The target is bacteriohemerythrin from Pseudomonadota, a member of the hemerythrin family of iron-containing, oxygen-binding proteins.

Target sequence (possibly one domain of the protein): MRVVQWSEALSVGNGQMDADHRELFGLLERLRLAVQENQPEPLRVEILGELVRFSEKHFRLEELLMARAQFPDQALHRAEHEKLLAQIRELYAKVSKGDLPLSLSVFQFLYGWLARHIEVKDKVLASTLPPHAPD

The site spans two helical stretches and the loop between them. The first carries Gly26, Glu29, Arg30, Arg32, Leu33, Ala34 and Glu37, the loop carries Asn38, Gln39 and Pro40, and the second carries Pro42, Leu43, Glu46, Ile47 and Glu50.

The binder is a nanobody, with this starting sequence: QVQLVESGGALVQPGGSLRLSCAASGFTVKGKDFRWYRQAPGKEREWVAGMIGRRGTTSYEDSVKGRFTISRDDARNTVYLQMNSLKPEDTAVYYCNVFIGGTYWGQGTQVTVSS

Predicted structure:
Amino acid sequence: MRVVQWSEALSVGNGQMDADHRELFGLLERLRLAVQENQPEPLRVEILGELVRFSEKHFRLEELLMARAQFPDQALHRAEHEKLLAQIRELYAKVSKGDLPLSLSVFQFLYGWLARHIEVKDKVLASTLPPHAPD
Amino acid sequence: QVQLVESGGALVQPGGSLRLSCAASGFTVKGKDFRWYRQAPGKEREWVAGMIGRRGTTSYEDSVKGRFTISRDDARNTVYLQMNSLKPEDTAVYYCNVFIGGTYWGQGTQVTVSS
């Protein structure tokens, strides 16, 4: 399983959002490492809990920033956040109760959701910014 | 810039105790993910103990549970592994590592348990 890493290609042109995205990728890498090395479930659960709490905080901040800037796709973006949070919270609840082991395949599913959201939103956001110097 | 230096490894008799230190520089240890590993001759390196997240949740490999304790001293910027009731099977080079945007390793310290 590959190292999870933030890159400059993921920048959305906002320092706070970029800093949060770096932290989210850091949390994903911490979780990947624990899963890859088959570390005990209490350690995996701790990192997943941090990911949930940070995702909640980050999505709230994004929604505030989009509202202040009157971003055109706010409603769609918020709906995606709600869907992702519901899925991550459900996963966390099951893993915390011992109803679902935090396996490599479960991690890859979680990674696919979060990374796709960040990469897709970065691409959409970049496409809505002024692309070049003024004429 | 990020550095970890393990120390405290020694020759000790079975049943003895040692305290390993992992002195950190270039960052503060508080809130970071720390792990201890060991590598016996001819074997792959194995995870031994971890202290993870802001709450410092600890866990241990089954063979050391109840004998080893990982801890942290923020004032000394150091992580410890207290090893009690040592057995010949604990003979290994012990390594600490930390996660700070990536994984960083120390050089290791030799623990030998022999009569």

Both chains are numbered sequentially, so the nanobody's numbers follow no antibody scheme. Every change is made to the binder and judged against the parent sequence, meaning the best design so far. All structures and binding effects here come from computation, and none from experiment.

Problem: Is predicted binding enhanced by G53I in CDR2 together with T103D in CDR3?

Solution: No, it is greatly diminished, and the parent sequence stays. In the parent, binder Gly53 lies just within reach of target Arg30, Glu46 and Glu50, while binder Thr103 grazes target Leu33. The variant cannot be placed reliably on the target. Isoleucine may be too bulky where there was no side chain, and aspartate may suit a leucine neighbour poorly, but the two effects cannot be separated.

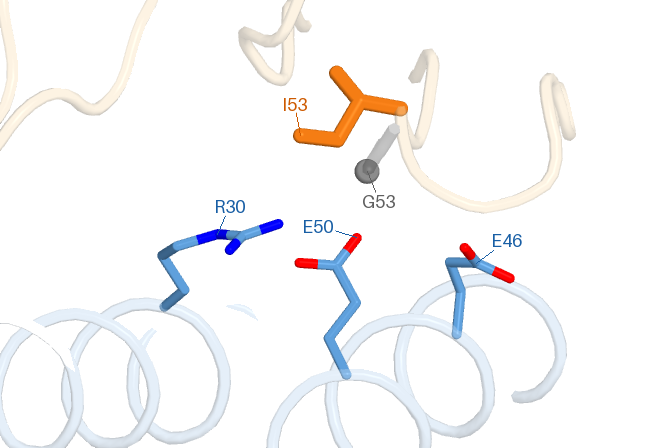
G53I laid onto the parent's pose near target Arg30, Glu46 and Glu50, with the old residue gray, the new one orange and target residues blue. Dashes in these pictures mark polar contacts in a single prediction; the discussion ignores those that don't recur across predictions.

Problem: How does a design with R54Y and T57L, both in CDR2, fare against the parent sequence?

Solution: It is predicted to fare about equally, and is not kept. Binder Arg54 makes a backbone hydrogen bond to target Glu50, which Tyr54 only brushes. Binder Leu57 preserves threonine's contacts with target Pro42 and Glu46 and adds Leu43, but cannot form its hydrogen bond to Glu46. Extra nonpolar contact may offset the lost polar bonds.

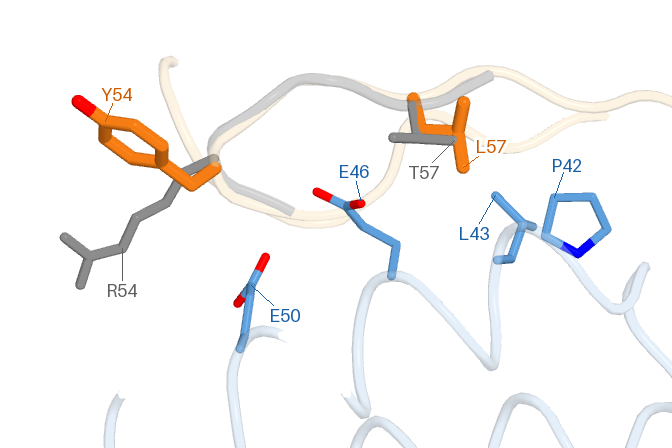
T57L and R54Y with target Pro42, Leu43, Glu46 and Glu50.

Problem: Would R54P in CDR2 with F99Y in CDR3 help or hurt the interaction?

Solution: They hurt the predicted interaction badly, and both are dropped. No dependable complex emerges. Proline has no backbone NH and restricts the loop, which could disrupt the bond from binder position 54 to target Glu50. Binder Phe99 rests against target Glu29 and Arg30, where an added hydroxyl might not fit. Either change could be responsible.

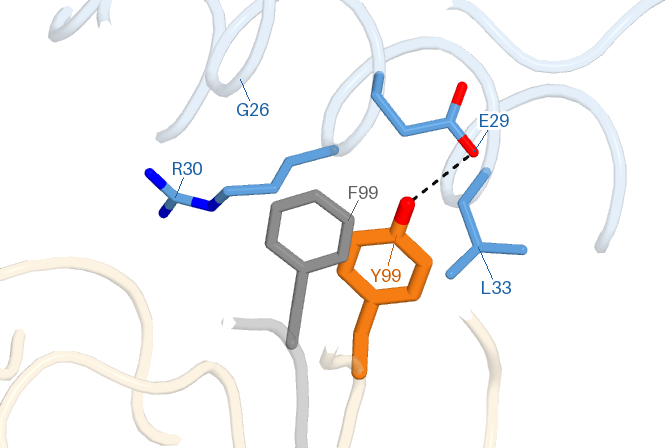
F99Y with target Gly26, Glu29, Arg30 and Leu33.

Problem: Does R54I alone enhance predicted binding?

Solution: No, it is essentially unaltered, so the parent sequence stands. Binder Ile54 makes the same backbone hydrogen bond to target Glu50 as arginine does. The positive charge therefore seems to contribute little, despite the acidic neighbour.

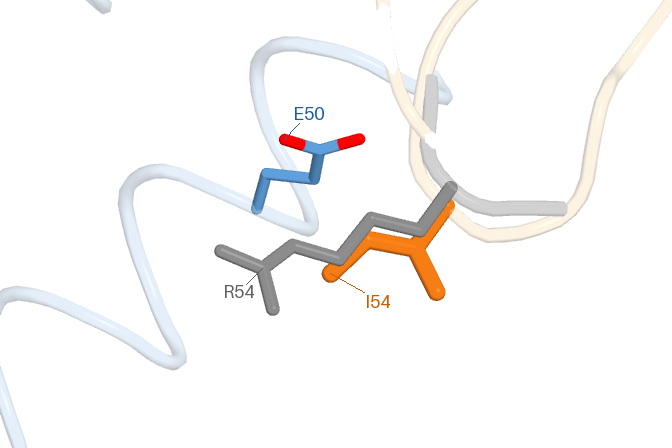
R54I beside target Glu50.

Problem: How does a design combining I52K, R55Y, T57L and T58V in CDR2 fare?

Solution: It fares far worse in the prediction and is discarded. Its position on the target is uncertain. In the parent, binder Ile52 nestles against target Leu43, Glu46 and Ile47, and binder Arg55 forms a salt bridge with Glu46. Lysine brings charge to a largely nonpolar patch, and tyrosine gives up the bridge, so both are plausible causes. T57L was tolerated earlier, and binder Thr58 only skims target Leu43, but no change is isolated here.

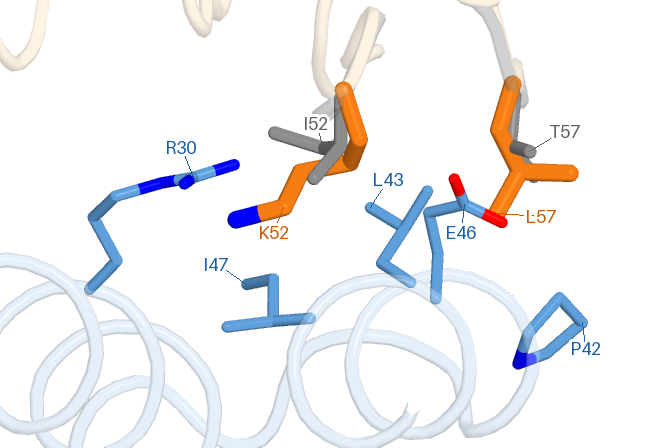
I52K and T57L laid onto the parent's pose, with target Arg30, Pro42, Leu43, Glu46 and Ile47.

Problem: Would I52V help or hurt?

Solution: It is predicted to help, and this design becomes the parent sequence. Binder Val52 touches target Leu43, Glu46 and Ile47, just as isoleucine does, so the contacts do not explain the gain. Valine is still nonpolar and branched but one carbon smaller, and may simply fit more comfortably.

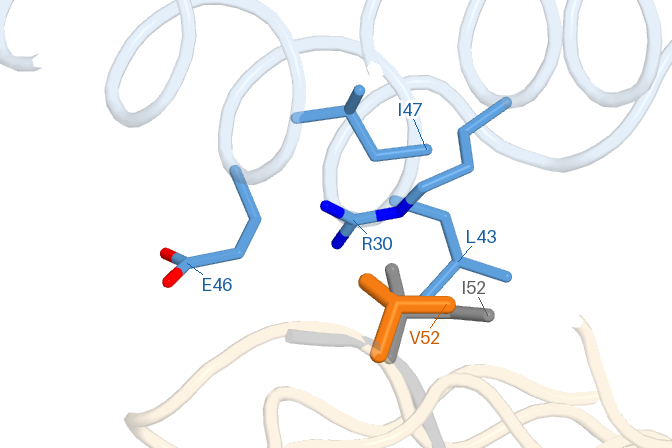
I52V with target Arg30, Leu43, Glu46 and Ile47.

Problem: Is predicted binding enhanced by G53K and S59W in CDR2?

Solution: No, it is sharply diminished, and neither change is retained. The model finds no convincing arrangement for the pair of proteins. Lysine might seem a good match for target Glu46 and Glu50, but target Arg30 is also near and room may be short. Binder Ser59 already sits against target Pro40 and Leu43, so tryptophan could crowd that spot too.

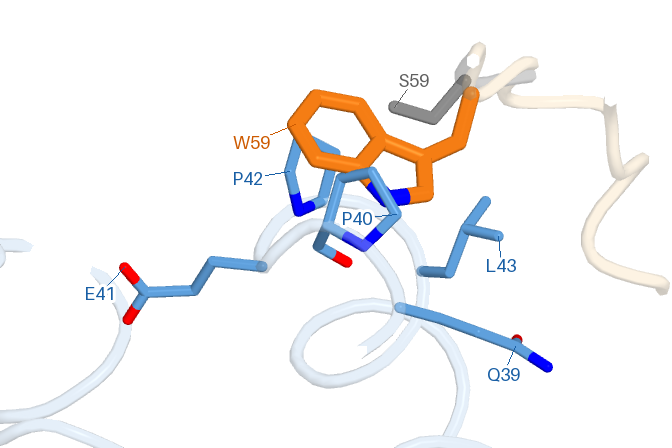
S59W laid onto the parent's pose, with target Gln39, Pro40, Glu41, Pro42 and Leu43.

Problem: How do R35W in CDR1 and R55K in CDR2 fare together?

Solution: They are predicted to fare much worse, leaving the parent sequence in place. No trustworthy binding mode is found. Binder Arg35 lies along target Gln39 and hydrogen-bonds to it, a role that rigid tryptophan may be unable to fill. Lysine at 55 keeps the charge that pairs with target Glu46, making it the milder change chemically, though it is not tested alone.

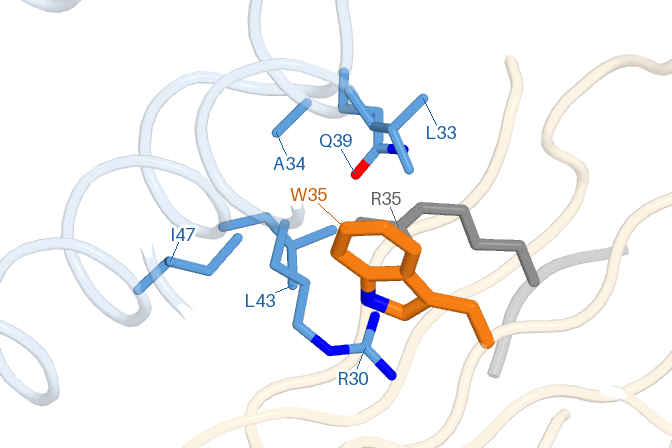
R35W with target Arg30, Leu33, Ala34, Gln39, Leu43 and Ile47.

Problem: Would G50P in CDR2 help or hurt?

Solution: Neither, really, according to the prediction, and it is set aside. Binder Pro50 settles against target Leu43, which glycine hardly reaches. Binder framework residue Trp47 leaves Leu43 and gains a hydrogen bond to the backbone of target Glu37. Binder Thr57 picks up Leu43 but loses target Pro42 and its hydrogen bond to Glu46. The gains and losses appear to cancel.

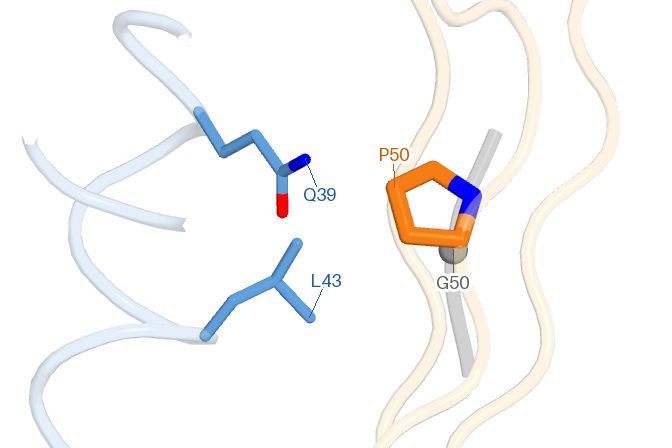
G50P with target Gln39 and Leu43.

Problem: Does R54I enhance predicted binding now that the parent sequence carries Val52?

Solution: No, it is again about the same, and the change is not kept. The backbone hydrogen bond to target Glu50 persists. Binder Arg55 now lies near target Arg53, a pairing of like charges that brings no evident net penalty.

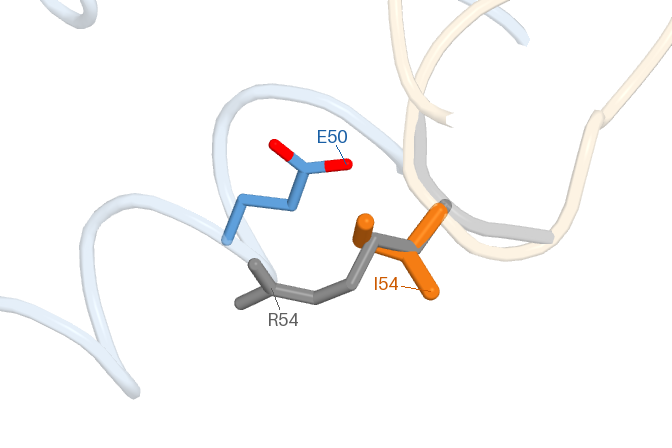
R54I with target Glu50.

Problem: How does R35D fare against the parent sequence?

Solution: Its predicted binding is far weaker, and Arg35 stays. Binder Asp35 trades the hydrogen bond and contact with target Gln39 for a salt bridge to target Arg30, and the nanobody shifts. Binder Arg54 loses its backbone bond to target Glu50, Arg55 no longer lies snugly against target Glu46, and Thr57 leaves target Pro42. The new salt bridge seems to come at the cost of the fit along CDR2.

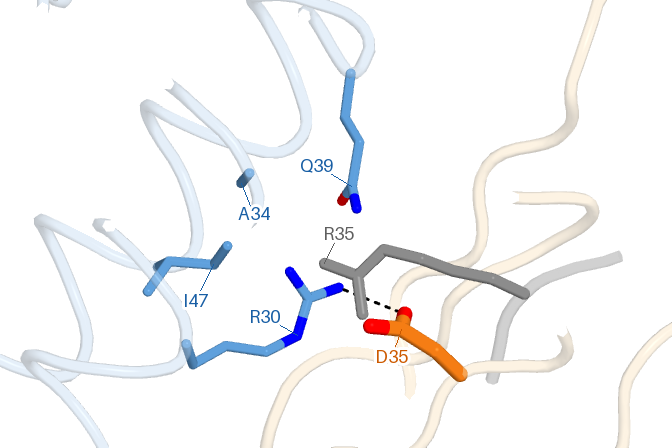
R35D with target Arg30, Ala34, Gln39 and Ile47.

Problem: Would G53R on its own help or hurt?

Solution: It is predicted to hurt severely, and is rejected. Replacing binder Gly53 is enough to leave the complex unresolved, even with target Glu46 and Glu50 available as charge partners. Together with the isoleucine and lysine designs, this suggests that the position lacks room for a large side chain, or needs a backbone shape that glycine adopts most easily.

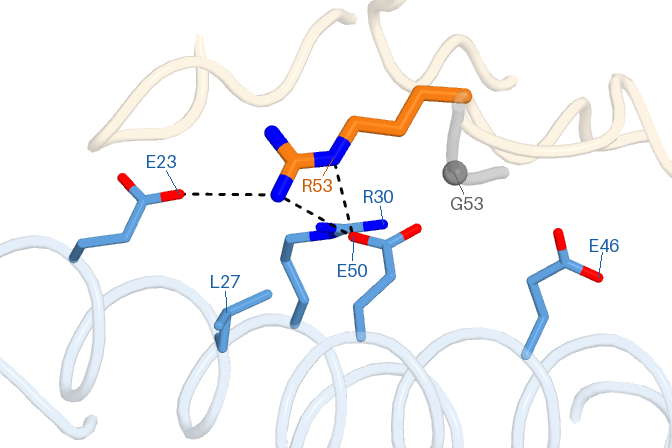
G53R with target Glu23, Leu27, Arg30, Glu46 and Glu50.

Problem: Is predicted binding enhanced by D33S in CDR1?

Solution: No, it falls steeply, so the parent sequence is unchanged. Binder Asp33 lies against target Arg30 and forms a salt bridge with it. Serine is shorter and neutral, and with it the nanobody has no well-defined place on the target. This charge pair is probably an anchor of the interface.

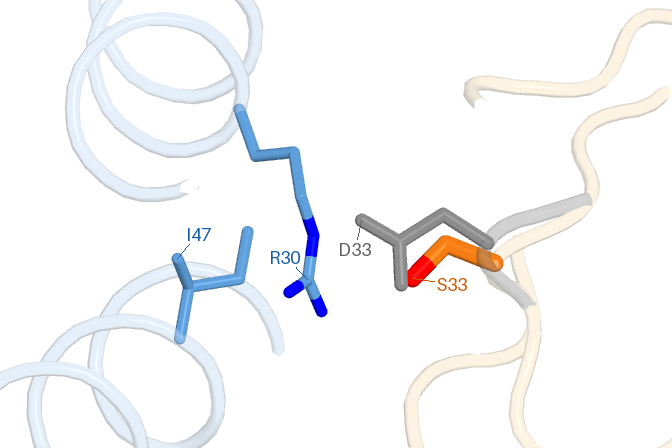
D33S laid onto the parent's pose, with target Arg30 and Ile47.

Problem: How does a design with T57V in CDR2 and T103Q in CDR3 fare?

Solution: It is predicted to fare better, and becomes the parent sequence. Binder Val57, similar in shape to threonine, holds on to target Pro42 and Glu46 without the hydrogen bond. The longer Gln103 makes real contact with target Leu33, which threonine only grazes. The hydroxyl at 57 thus looks dispensable, although the gain cannot be assigned to either change.

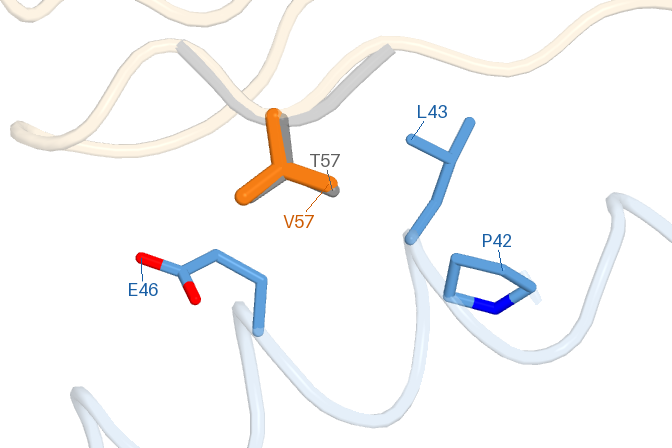
T57V with target Pro42, Leu43 and Glu46.

Problem: Would G50P and R54I in CDR2, with I100D and Q103Y in CDR3, help or hurt?

Solution: They help the predicted interaction, and all four are carried forward. Binder Tyr103 keeps the contact with target Leu33, extends it to Glu29 and hydrogen-bonds to that glutamate, putting both its ring and its polar character to use. Pro50 again meets target Leu43, and Ile54 keeps the backbone bond to target Glu50. Binder position 100 has no lasting target contact before or after.

Elsewhere, binder Trp47 again exchanges target Leu43 for a hydrogen bond to the Glu37 backbone, and target Leu33 gains binder Arg35 as a neighbour while losing Phe99. Since G50P and R54I were each neutral in earlier parents, Tyr103 is a plausible source of the gain, but it is not isolated.

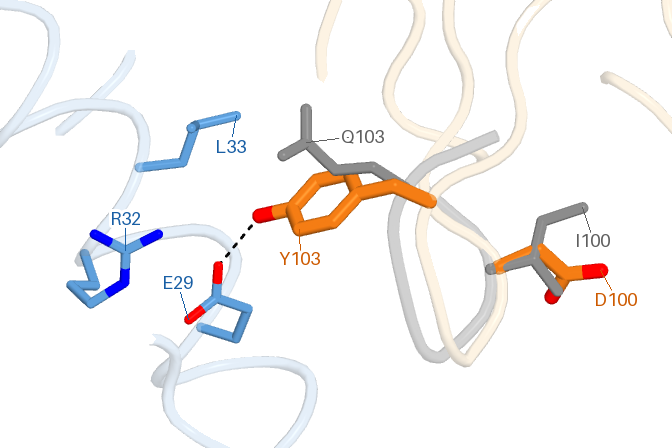
Q103Y and I100D with target Glu29, Arg32 and Leu33.

Problem: Is predicted binding enhanced by combining D33E, V52L, G53R and Y103S?

Solution: No, it is greatly diminished, and the parent sequence is retained. The model cannot settle on a bound structure. G53R had this effect alone earlier and may suffice here. In addition, Glu33 lengthens the partner of target Arg30, Leu52 adds bulk beside target Leu43 and Ile47, and Ser103 removes the ring that meets target Glu29 and Leu33. Their separate effects are unknown.

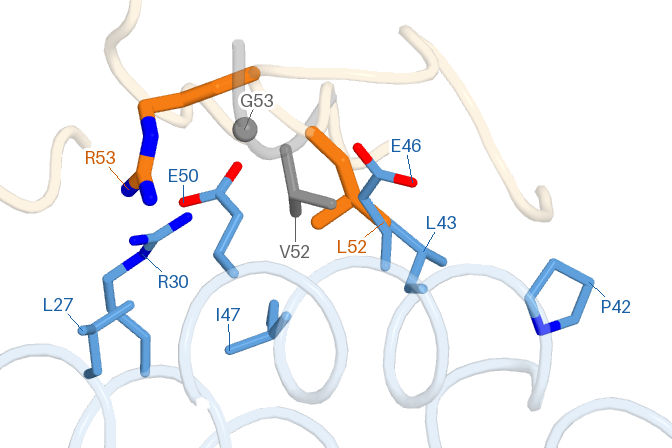
V52L and G53R laid onto the parent's pose, with target Leu27, Arg30, Pro42, Leu43, Glu46, Ile47 and Glu50.

The best design overall carries G50P, I52V, R54I, T57V, I100D and T103Y. It is predicted to bind far better than the starting nanobody, and its interface is modelled with confidence.

Its sequence is: QVQLVESGGALVQPGGSLRLSCAASGFTVKGKDFRWYRQAPGKEREWVAPMVGIRGVTSYEDSVKGRFTISRDDARNTVYLQMNSLKPEDTAVYYCNVFDGGYYWGQGTQVTVSS

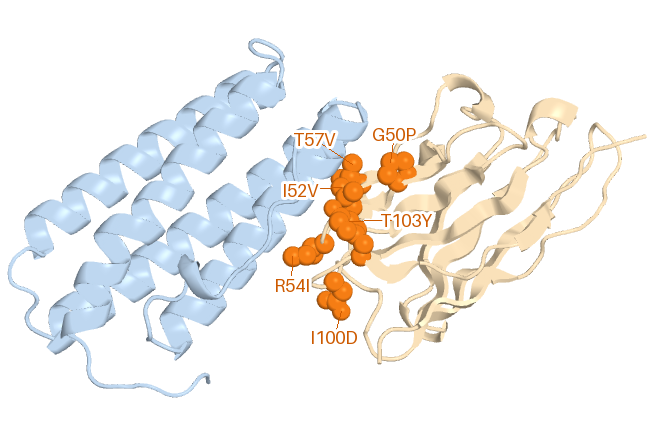
The whole complex, with the target pale blue, the binder pale orange and the side chains that differ from the start as orange spheres.

Along the target's first helix and loop, the predictions favor a binder with matched polar partners: Asp33 for target Arg30 and Arg35 for target Gln39. Aromatic residues complete this side, with binder Phe99 over target Gly26, Glu29 and Arg30, and Tyr103 against Glu29 and Leu33. Framework Tyr37 and Trp47, never varied here, hydrogen-bond to target Glu37.

Along the second helix, the predictions favor compact side chains. Binder Val52 covers target Leu43, Glu46 and Ile47, with Pro50, Val57 and Ser59 nearby, while Arg55 supplies the salt bridge to Glu46. Position 54 reaches target Glu50 through its backbone and accepts arginine or isoleucine.

The predictions argue most clearly against replacing binder Gly53 with a large residue, removing the charge at 33, or reversing it at 35. Lysine at 52, proline at 54, tyrosine at 55 or 99, and tryptophan at 35 or 59 also call for caution, though each appears only alongside other changes.